Changing a minibinder for an Aeromonas head decoration protein

The target is the head decoration protein from Aeromonas: MKLGTQQKTRTDVMQYCIDGQFAVKTIELPSALTADLKAGDCIDPATGALLTGTATEVAVVADLTLKGSKTVIVFNKHVILFKNSLTAASGAGVTKAIELIEADPFIQFSK

The starting binder is: QVANFAKYFYQMIENVPDKKTAKKRLEIMKDSAEEDAAELYRRMVREARERGGDGDGDMDEIIRRIREEVNRYAERMKEELSLALKALEDRS

A model of the two together, with the target as the first chain:
Amino acid sequence: MKLGTQQKTRTDVMQYCIDGQFAVKTIELPSALTADLKAGDCIDPATGALLTGTATEVAVVADLTLKGSKTVIVFNKHVILFKNSLTAASGAGVTKAIELIEADPFIQFSK
Amino acid sequence: QVANFAKYFYQMIENVPDKKTAKKRLEIMKDSAEEDAAELYRRMVREARERGGDGDGDMDEIIRRIREEVNRYAERMKEELSLALKALEDRS
Repeated sequence: MKLGTQQKTRTDVMQYCIDGQFAVKTIELPSALTADLKAGDCIDPATGALLTGTATEVAVVADLTLKGSKTVIVFNKHVILFKNSLTAASGAGVTKAIELIEADPFIQFSK
Repeated sequence: QVANFAKYFYQMIENVPDKKTAKKRLEIMKDSAEEDAAELYRRMVREARERGGDGDGDMDEIIRRIREEVNRYAERMKEELSLALKALEDRS
């Protein structure tokens, strides 16, 4: 945690979960991150890259993850997220992330 | 604890206006409950072992308690989903 720098935390992105330990999981990446990821970043779980409008799957980063890491903590199941807290490579990436998450029975958006 | 489950499932019912779609989602979650519990168990055991160093006897008890907690979670998840499914079906 960096002193004097405010970063989005898990609770800035997640409104509610049934079980805090089940709400997140760790994914392993094939290559180390080339940039920091923050809570709310929508990524391609296969690569760790920020989501684009052509993506077919998404993970939402739950915790700050520093450049060089090969693991990322992402939201898992039975969580309610704030739609407006999501970020991606672009606006089209955010739109795609929302679409993919709305199709997922295990994740909800807040009203 | 019960309020946490109810809030999540009833919010999903409220936000998914198509009754058939809501039912299918609740059933998917219910059918997934045992596998989800097994996944949680494996993760909690791995995390407990990575924190280890407290002795083997303590670790056996920690693992047993994790299994009990996860089993209770799975049973409560299935119970609450069954109640949510019934509540959804009782709406005409």

All structures and changes in binding described here are computed, not measured.

The first step combines Lys7Arg, Glu69Arg and Tyr73Met. In the binder, Lys7 rests on target Tyr16, Tyr73 rests on target Asp19, and Glu69 has no steady partner. Should we expect weaker binding? No, it is predicted to improve, and this becomes the template. Arg7 adds a hydrogen bond to target Gln15, Met73 stays against Asp19, and Arg69 forms a salt bridge with Asp19 and a hydrogen bond to target Gln21. A positive charge near Asp19 plausibly helps, though the changes share the credit.

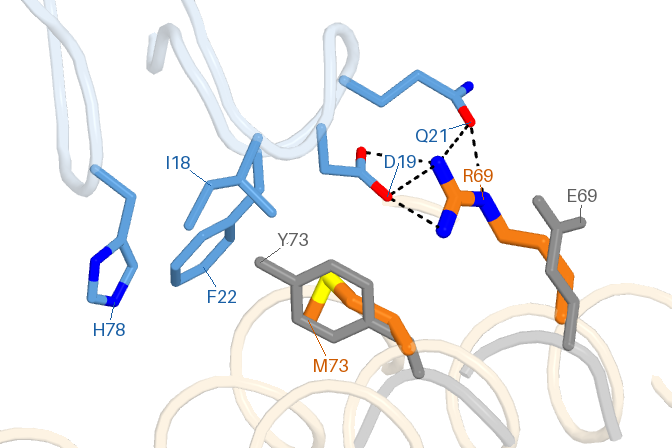
Tyr73Met and Glu69Arg near target Asp19 and Gln21, with old side chains gray, new ones orange and target residues blue. Throughout, dashed lines are the polar contacts of just the one model drawn; a bond that most other predictions lack is treated as absent in the text.

Binder Met29, in the second helix, lies against target His78 and Phe106. What does Met29Glu do? It sharply impairs predicted binding. Glutamate hydrogen-bonds to His78 and still touches Phe106, but burying a charge among these rings probably costs more than the bond repays.

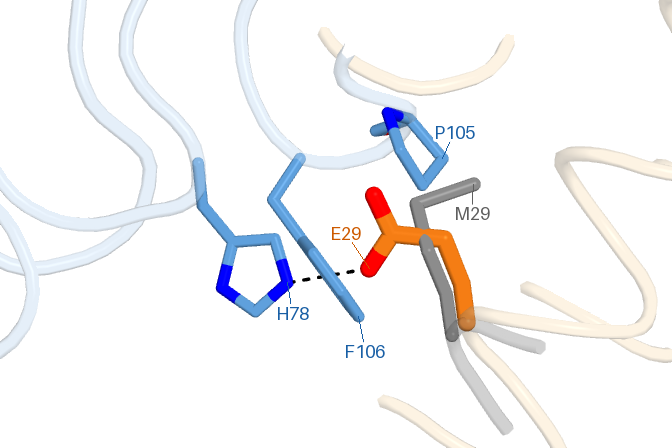
Met29Glu beside target His78, Pro105 and Phe106.

Binder Asn4 and Arg7 touch target Tyr16, while Asp36 meets target Phe22 and pairs with Lys77. Do Asn4Asp, Arg7Ser and Asp36Phe make the binder stickier? No, it is predicted to be far less sticky. Asp4 and Ser7 lose hold, and Phe36 trades the salt bridge for contact with target His78. Any of these could be responsible.

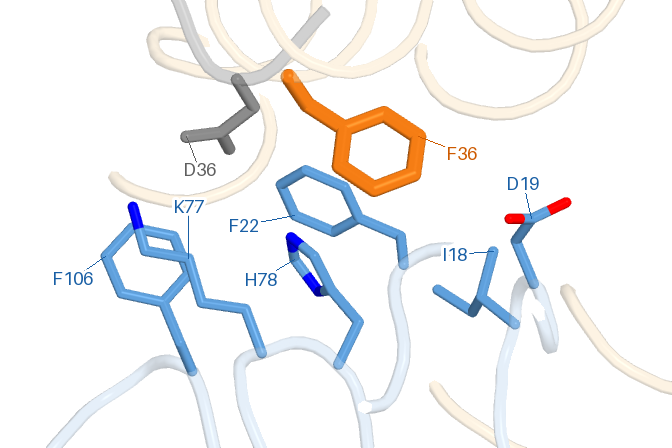
Asp36Phe near target Phe22, Lys77 and His78.

Binder Phe5, Ile28 and Met77 lean on target Ile18, Phe106 and His78, respectively. Do Phe5Leu, Ile28Gly and Met77Lys tighten or loosen the modelled complex? They loosen it greatly, leaving no reliable bound arrangement. Shrinking two greasy side chains and charging another may remove too much nonpolar surface.

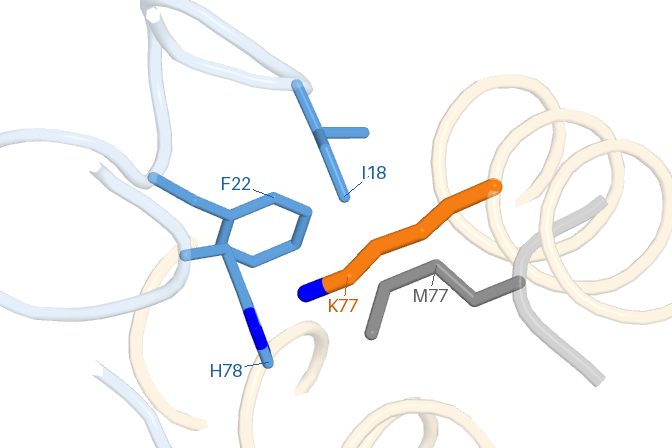
Met77Lys near target Ile18, Phe22 and His78.

Binder Arg43 hydrogen-bonds to the backbone of target Gln21 and Val24. Is Arg43Glu an improvement or a regression? Neither: predicted binding is on par, and the template stays. Glutamate finds no steady partner, so those bonds appear dispensable.

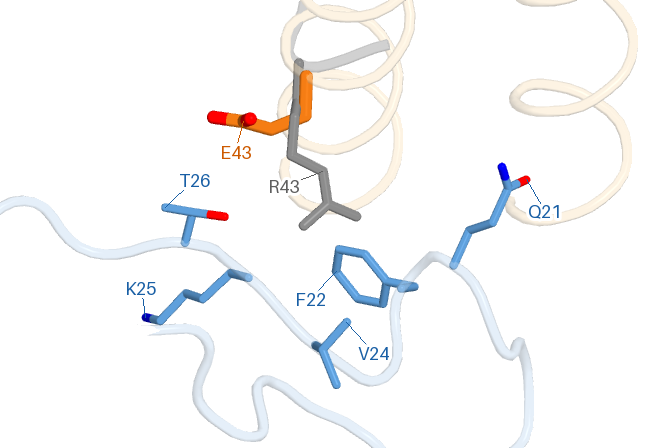
Arg43Glu near target Gln21, Phe22 and Val24.

Next come Asn4Lys, Tyr8His and Gln11Met. Binder Asn4 touches target Tyr16, Gln11 meets target Gln108 and Phe109, and Tyr8 nestles among target Ile18, His78, Val79, Ile80 and Gln108. Would one anticipate weaker binding? No, it is predicted to be comparable, and the template stands. Lys4 keeps a backbone bond to Tyr16, His8 occupies the same pocket, and Met11 reaches target Ile80 and Lys111, perhaps offsetting the smaller ring.

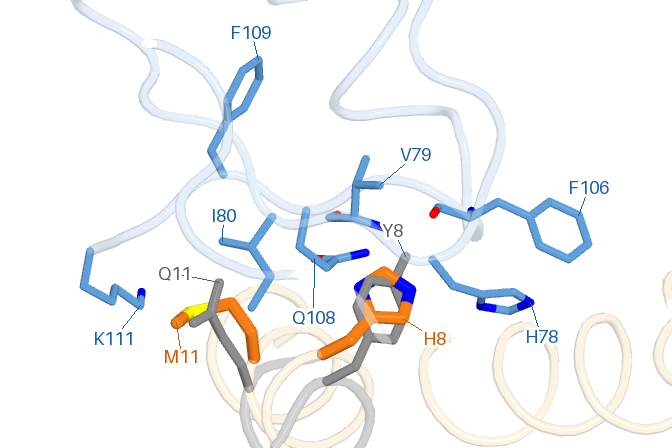
Tyr8His and Gln11Met near target His78, Ile80 and Gln108.

Binder Phe5 sits on target Ile18, with a backbone bond to Tyr16. What does Phe5Tyr do? It enhances predicted binding and joins the template. Tyr5 stays on Ile18 but loses that bond, while binder Asp36 gains one to target His78. The added hydroxyl has no evident partner, so the contacts leave the gain unexplained.

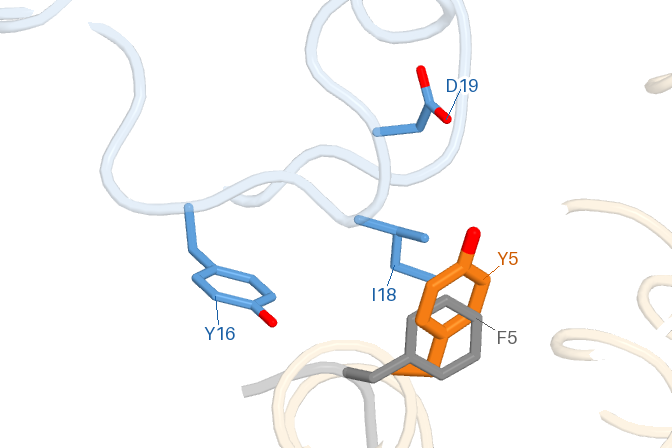
Phe5Tyr beside target Tyr16, Ile18 and Asp19.

Binder Asn15 grazes target Phe109, Ser32 touches target Phe106, and Arg25 lies on target Pro105 and bonds to the Glu102 backbone. Do Asn15Gln, Arg25Asp and Ser32Thr make the binder stickier? No, predicted binding falls steeply. Binder Gln15 bonds to the Phe109 backbone and Thr32 stays on Phe106, but Asp25 loses the Glu102 bond. A short acid seems poorly suited to this acidic stretch of the target.

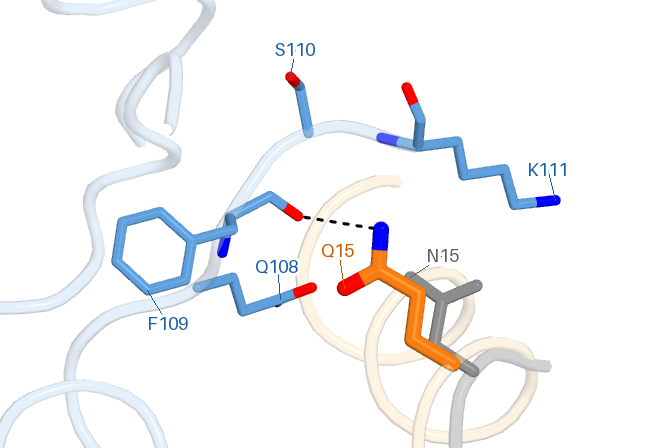
Asn15Gln near target Gln108, Phe109 and Lys111.

Binder Tyr8 fills the pocket by target Ile18 and Ile80, while Glu39 and Leu40 touch target Phe22. Do Tyr8Asn, Glu39Arg and Leu40His tighten or loosen the modelled complex? They loosen it severely, and no dependable placement emerges. Losing the pocket's ring is a likely contributor.

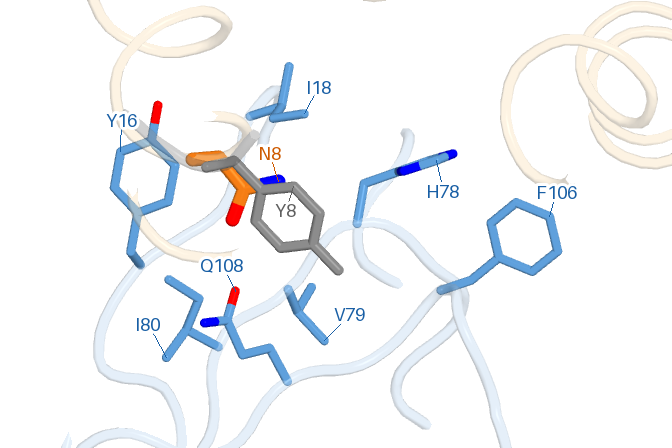
Tyr8Asn among target Ile18, His78, Ile80 and Gln108.

Binder Ala3 only brushes target Tyr16, Tyr5 rests on target Ile18, and Asn15 skims target Phe109. Are Ala3Tyr, Tyr5Ile and Asn15Gln an improvement or a regression? A predicted improvement, and all enter the template. Tyr3 spreads over target Gln15, Tyr16 and Ile80, hydrogen-bonding to that glutamine. Ile5 keeps Ile18 and regains the backbone bond to Tyr16, and the binder's own Gln15 bonds to the Phe109 backbone. The first helix and its preceding loop now seem anchored more broadly.

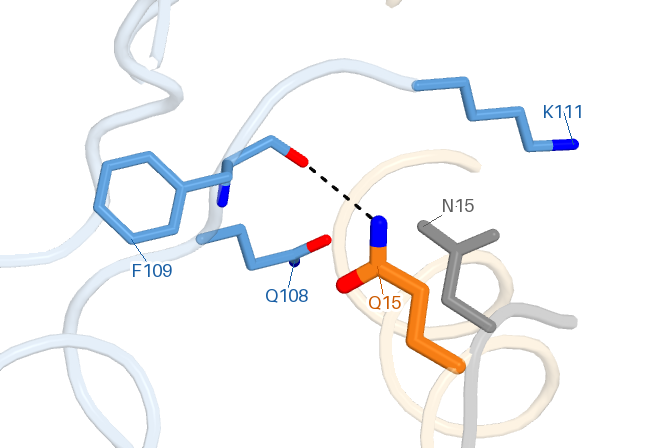
Asn15Gln beside target Gln108, Phe109 and Lys111.

Another step combines Tyr8Asn, Leu40Ala and Met77Phe. Binder Tyr8 occupies its pocket, Leu40 covers target Gln21 and Phe22, and Met77 grazes target Ile18 and His78. Should we expect weaker binding? Yes, it is predicted to be much weaker, with no trustworthy complex. Both variants carrying Asn8 end this way, suggesting that it is too small and polar, though neither tests it alone.

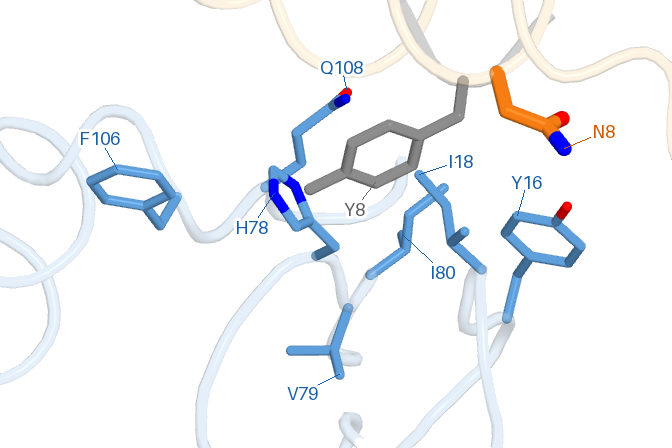
Tyr8Asn, overlaid on the template's pose, among target Ile18, His78 and Ile80.

Binder Ile5 holds target Tyr16 and Ile18, Arg25 bonds to target Glu102, and Asp36 pairs with target Lys77. What do Ile5Tyr, Arg25Asn and Asp36Ser do? They badly impair predicted binding. The links to Tyr16, Glu102 and Lys77 disappear, and binder Tyr3 slips off target Gln15 and Tyr16. Tyr5 helped earlier, so it may sit less well alongside Tyr3.

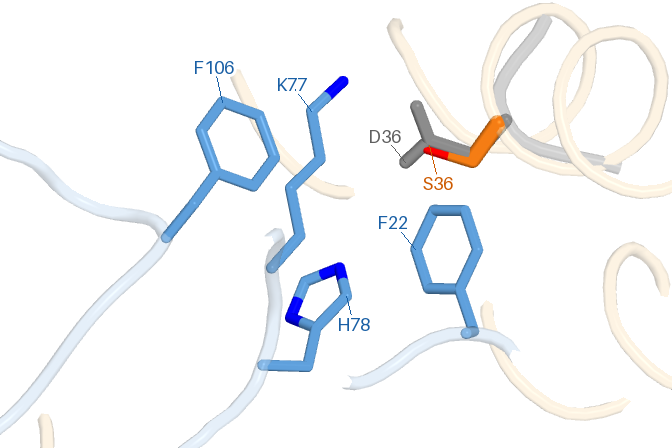
Asp36Ser near target Phe22, Lys77 and His78.

Binder Tyr3 covers target Gln15, Tyr16 and Ile80, Arg69 pairs with target Asp19, and Asp60 has no steady partner. Do Tyr3Ala, Asp60Glu and Arg69Tyr make the binder stickier? No, it is far less sticky in the model. Ala3 hardly reaches Tyr16, Glu60 stays unengaged, and Tyr69 offers Asp19 a neutral hydrogen bond. Both the lost ring and the lost charge could matter.

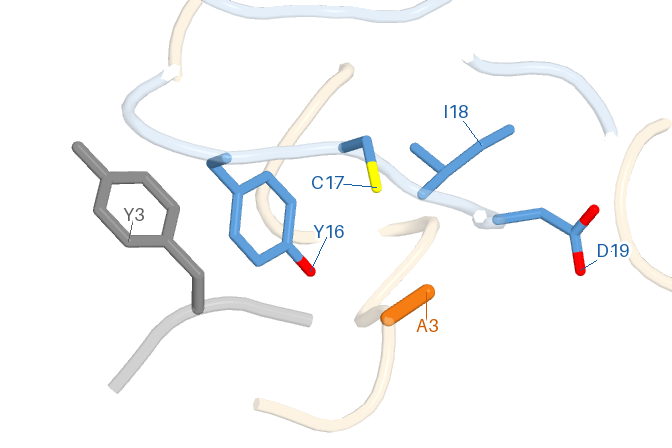
Tyr3Ala near target Tyr16 and Ile18, with the old binder overlaid on the new pose.

Binder Tyr8 bonds to the backbone of target Val79 and Phe106, Leu40 touches target Gln21 and Phe22, and Glu14 makes no lasting contact. Do Tyr8His, Glu14Met and Leu40Asn tighten or loosen the modelled complex? They loosen it greatly. His8 stays in the pocket without those bonds, Met14 finds no partner, Asn40 loses Gln21, and binder Tyr3 lets go of target Gln15 and Tyr16. Histidine was tolerated before, so its effect may depend on the accompanying changes.

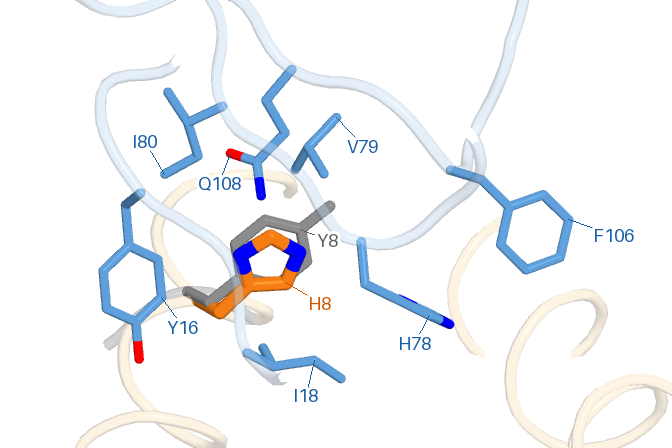
Tyr8His among target Ile18, Val79, Ile80 and Phe106.

Binder Tyr3 lies across target Gln15, Tyr16 and Ile80. Is Tyr3Ala alone an improvement or a regression? A large predicted regression. Alanine makes no steady contact, and this isolated change indicates that the ring carries real weight in the template.

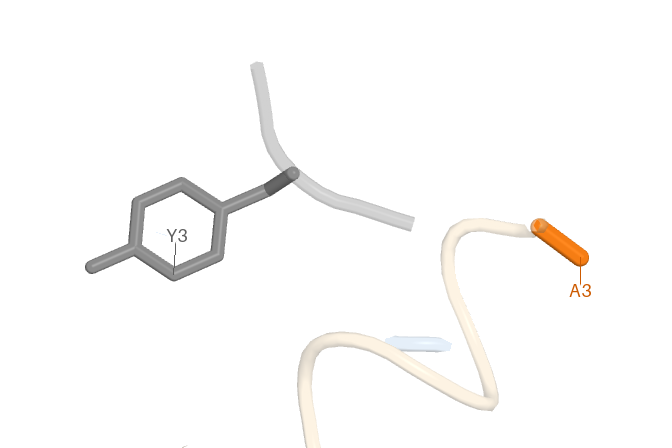
Tyr3Ala, with the old binder overlaid on the new pose and no target residue close enough to draw.

Binder Ile28, Met29 and Ser32 surround target Phe106. Would one anticipate weaker binding from Ile28Leu, Met29Arg and Ser32Pro? Yes, far weaker binding is predicted, with no credible docking. Arginine again puts a charge at position 29, and proline may disrupt the helix.

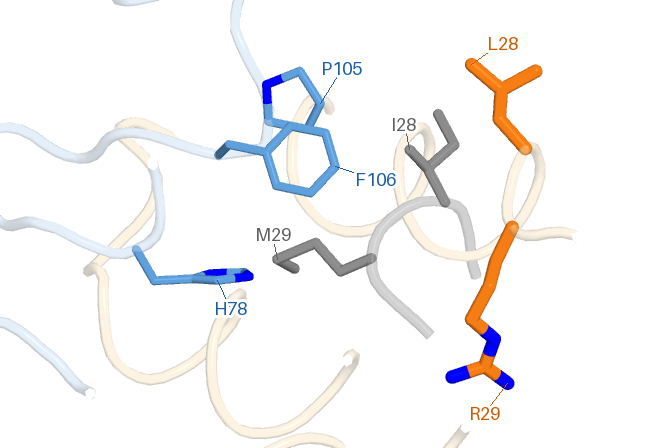
Ile28Leu and Met29Arg, overlaid on the template's pose, near target His78, Pro105 and Phe106.

Binder Asp36 pairs with target Lys77, Leu40 touches target Gln21 and Phe22, and Asp54 sits in a loop without a steady partner. What do Asp36Ser, Leu40Val and Asp54Ala do? They enhance predicted binding and are carried forward. Ser36 hydrogen-bonds to Lys77, Val40 keeps leucine's partners, and Ala54 stays unengaged. Binder Ala37 and Met77 now reach Phe22, so the smaller side chains may let the helices settle closer.

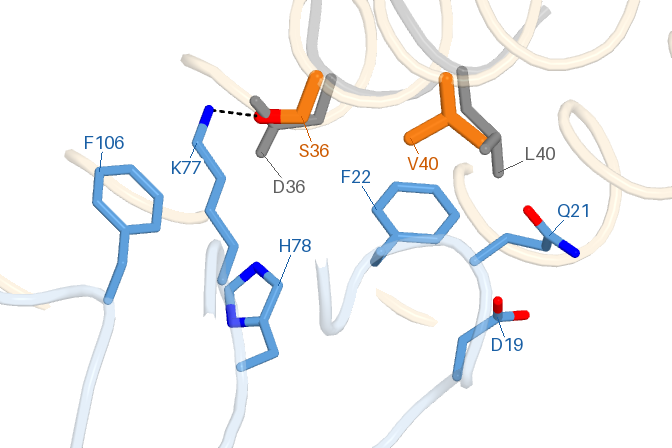
Asp36Ser and Leu40Val near target Gln21, Phe22 and Lys77.

Binder Ile5 holds target Tyr16 and Ile18, Arg25 spans target Glu102, Ala103 and Pro105, and Ile28 touches target Phe106. Do Ile5Tyr, Arg25Asp and Ile28Val make the binder stickier? No, it is predicted to be much less sticky. The binder shifts: Tyr5, Asp25 and Val28 gain target Asp19, Gln108 and Pro105, respectively, but the Glu102 bond goes and binder Tyr3 leaves Tyr16 and Ile80. The new contacts apparently cannot replace the old.

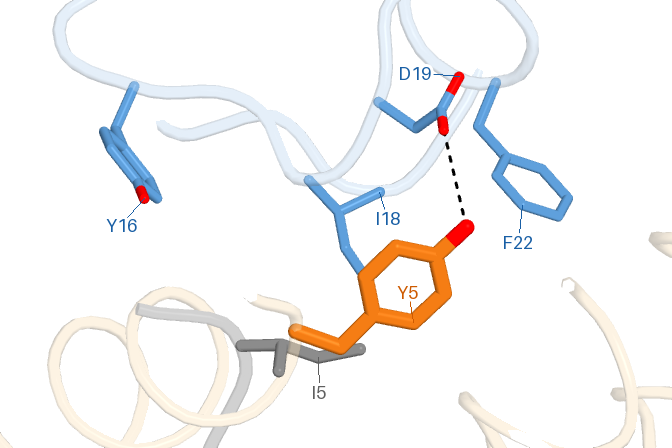
Ile5Tyr near target Tyr16, Ile18 and Asp19.

The best design is therefore the template that gained Asp36Ser, Leu40Val and Asp54Ala, predicted to bind far better than the start: QVYNIARYFYQMIEQVPDKKTAKKRLEIMKDSAEESAAEVYRRMVREARERGGAGDGDMDEIIRRIRERVNRMAERMKEELSLALKALEDRS

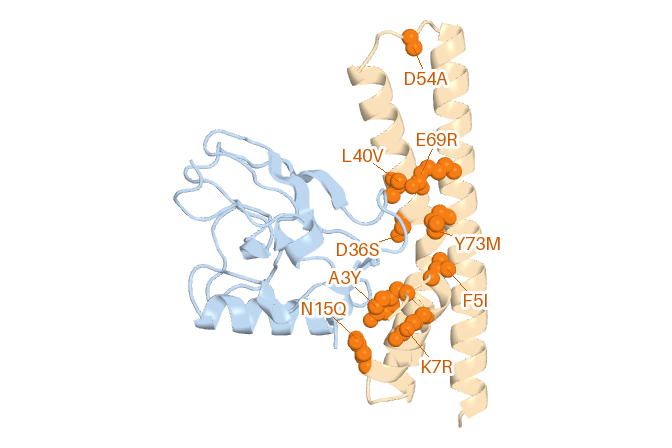
The final complex, with the target pale blue, the binder pale orange and side chains that differ from the start as orange spheres.

The predictions favor aromatic anchors near the binder's N-terminus: Tyr3 across target Gln15, Tyr16 and Ile80, and Tyr8 in the pocket by target Ile18, His78 and Ile80. Alongside them, they favor Ile5 on target Ile18 and binder Gln15 reaching the target Phe109 backbone. Target Phe106 suits nonpolar binder residues such as Ile28 and Met29, while compact Ser36 and Val40 work together around target Phe22. Arginines at binder positions 25 and 69 suit the acidic surroundings of target Glu102 and Asp19, whereas Arg43 appears optional.

The clearest things to avoid are alanine at binder position 3 and glutamate at 29, each costly in the model on its own. Evidence from combined changes also argues against asparagine at 8, short replacements for Arg25, polar residues at 40, proline at 32, and tyrosine at 5 once Tyr3 is present.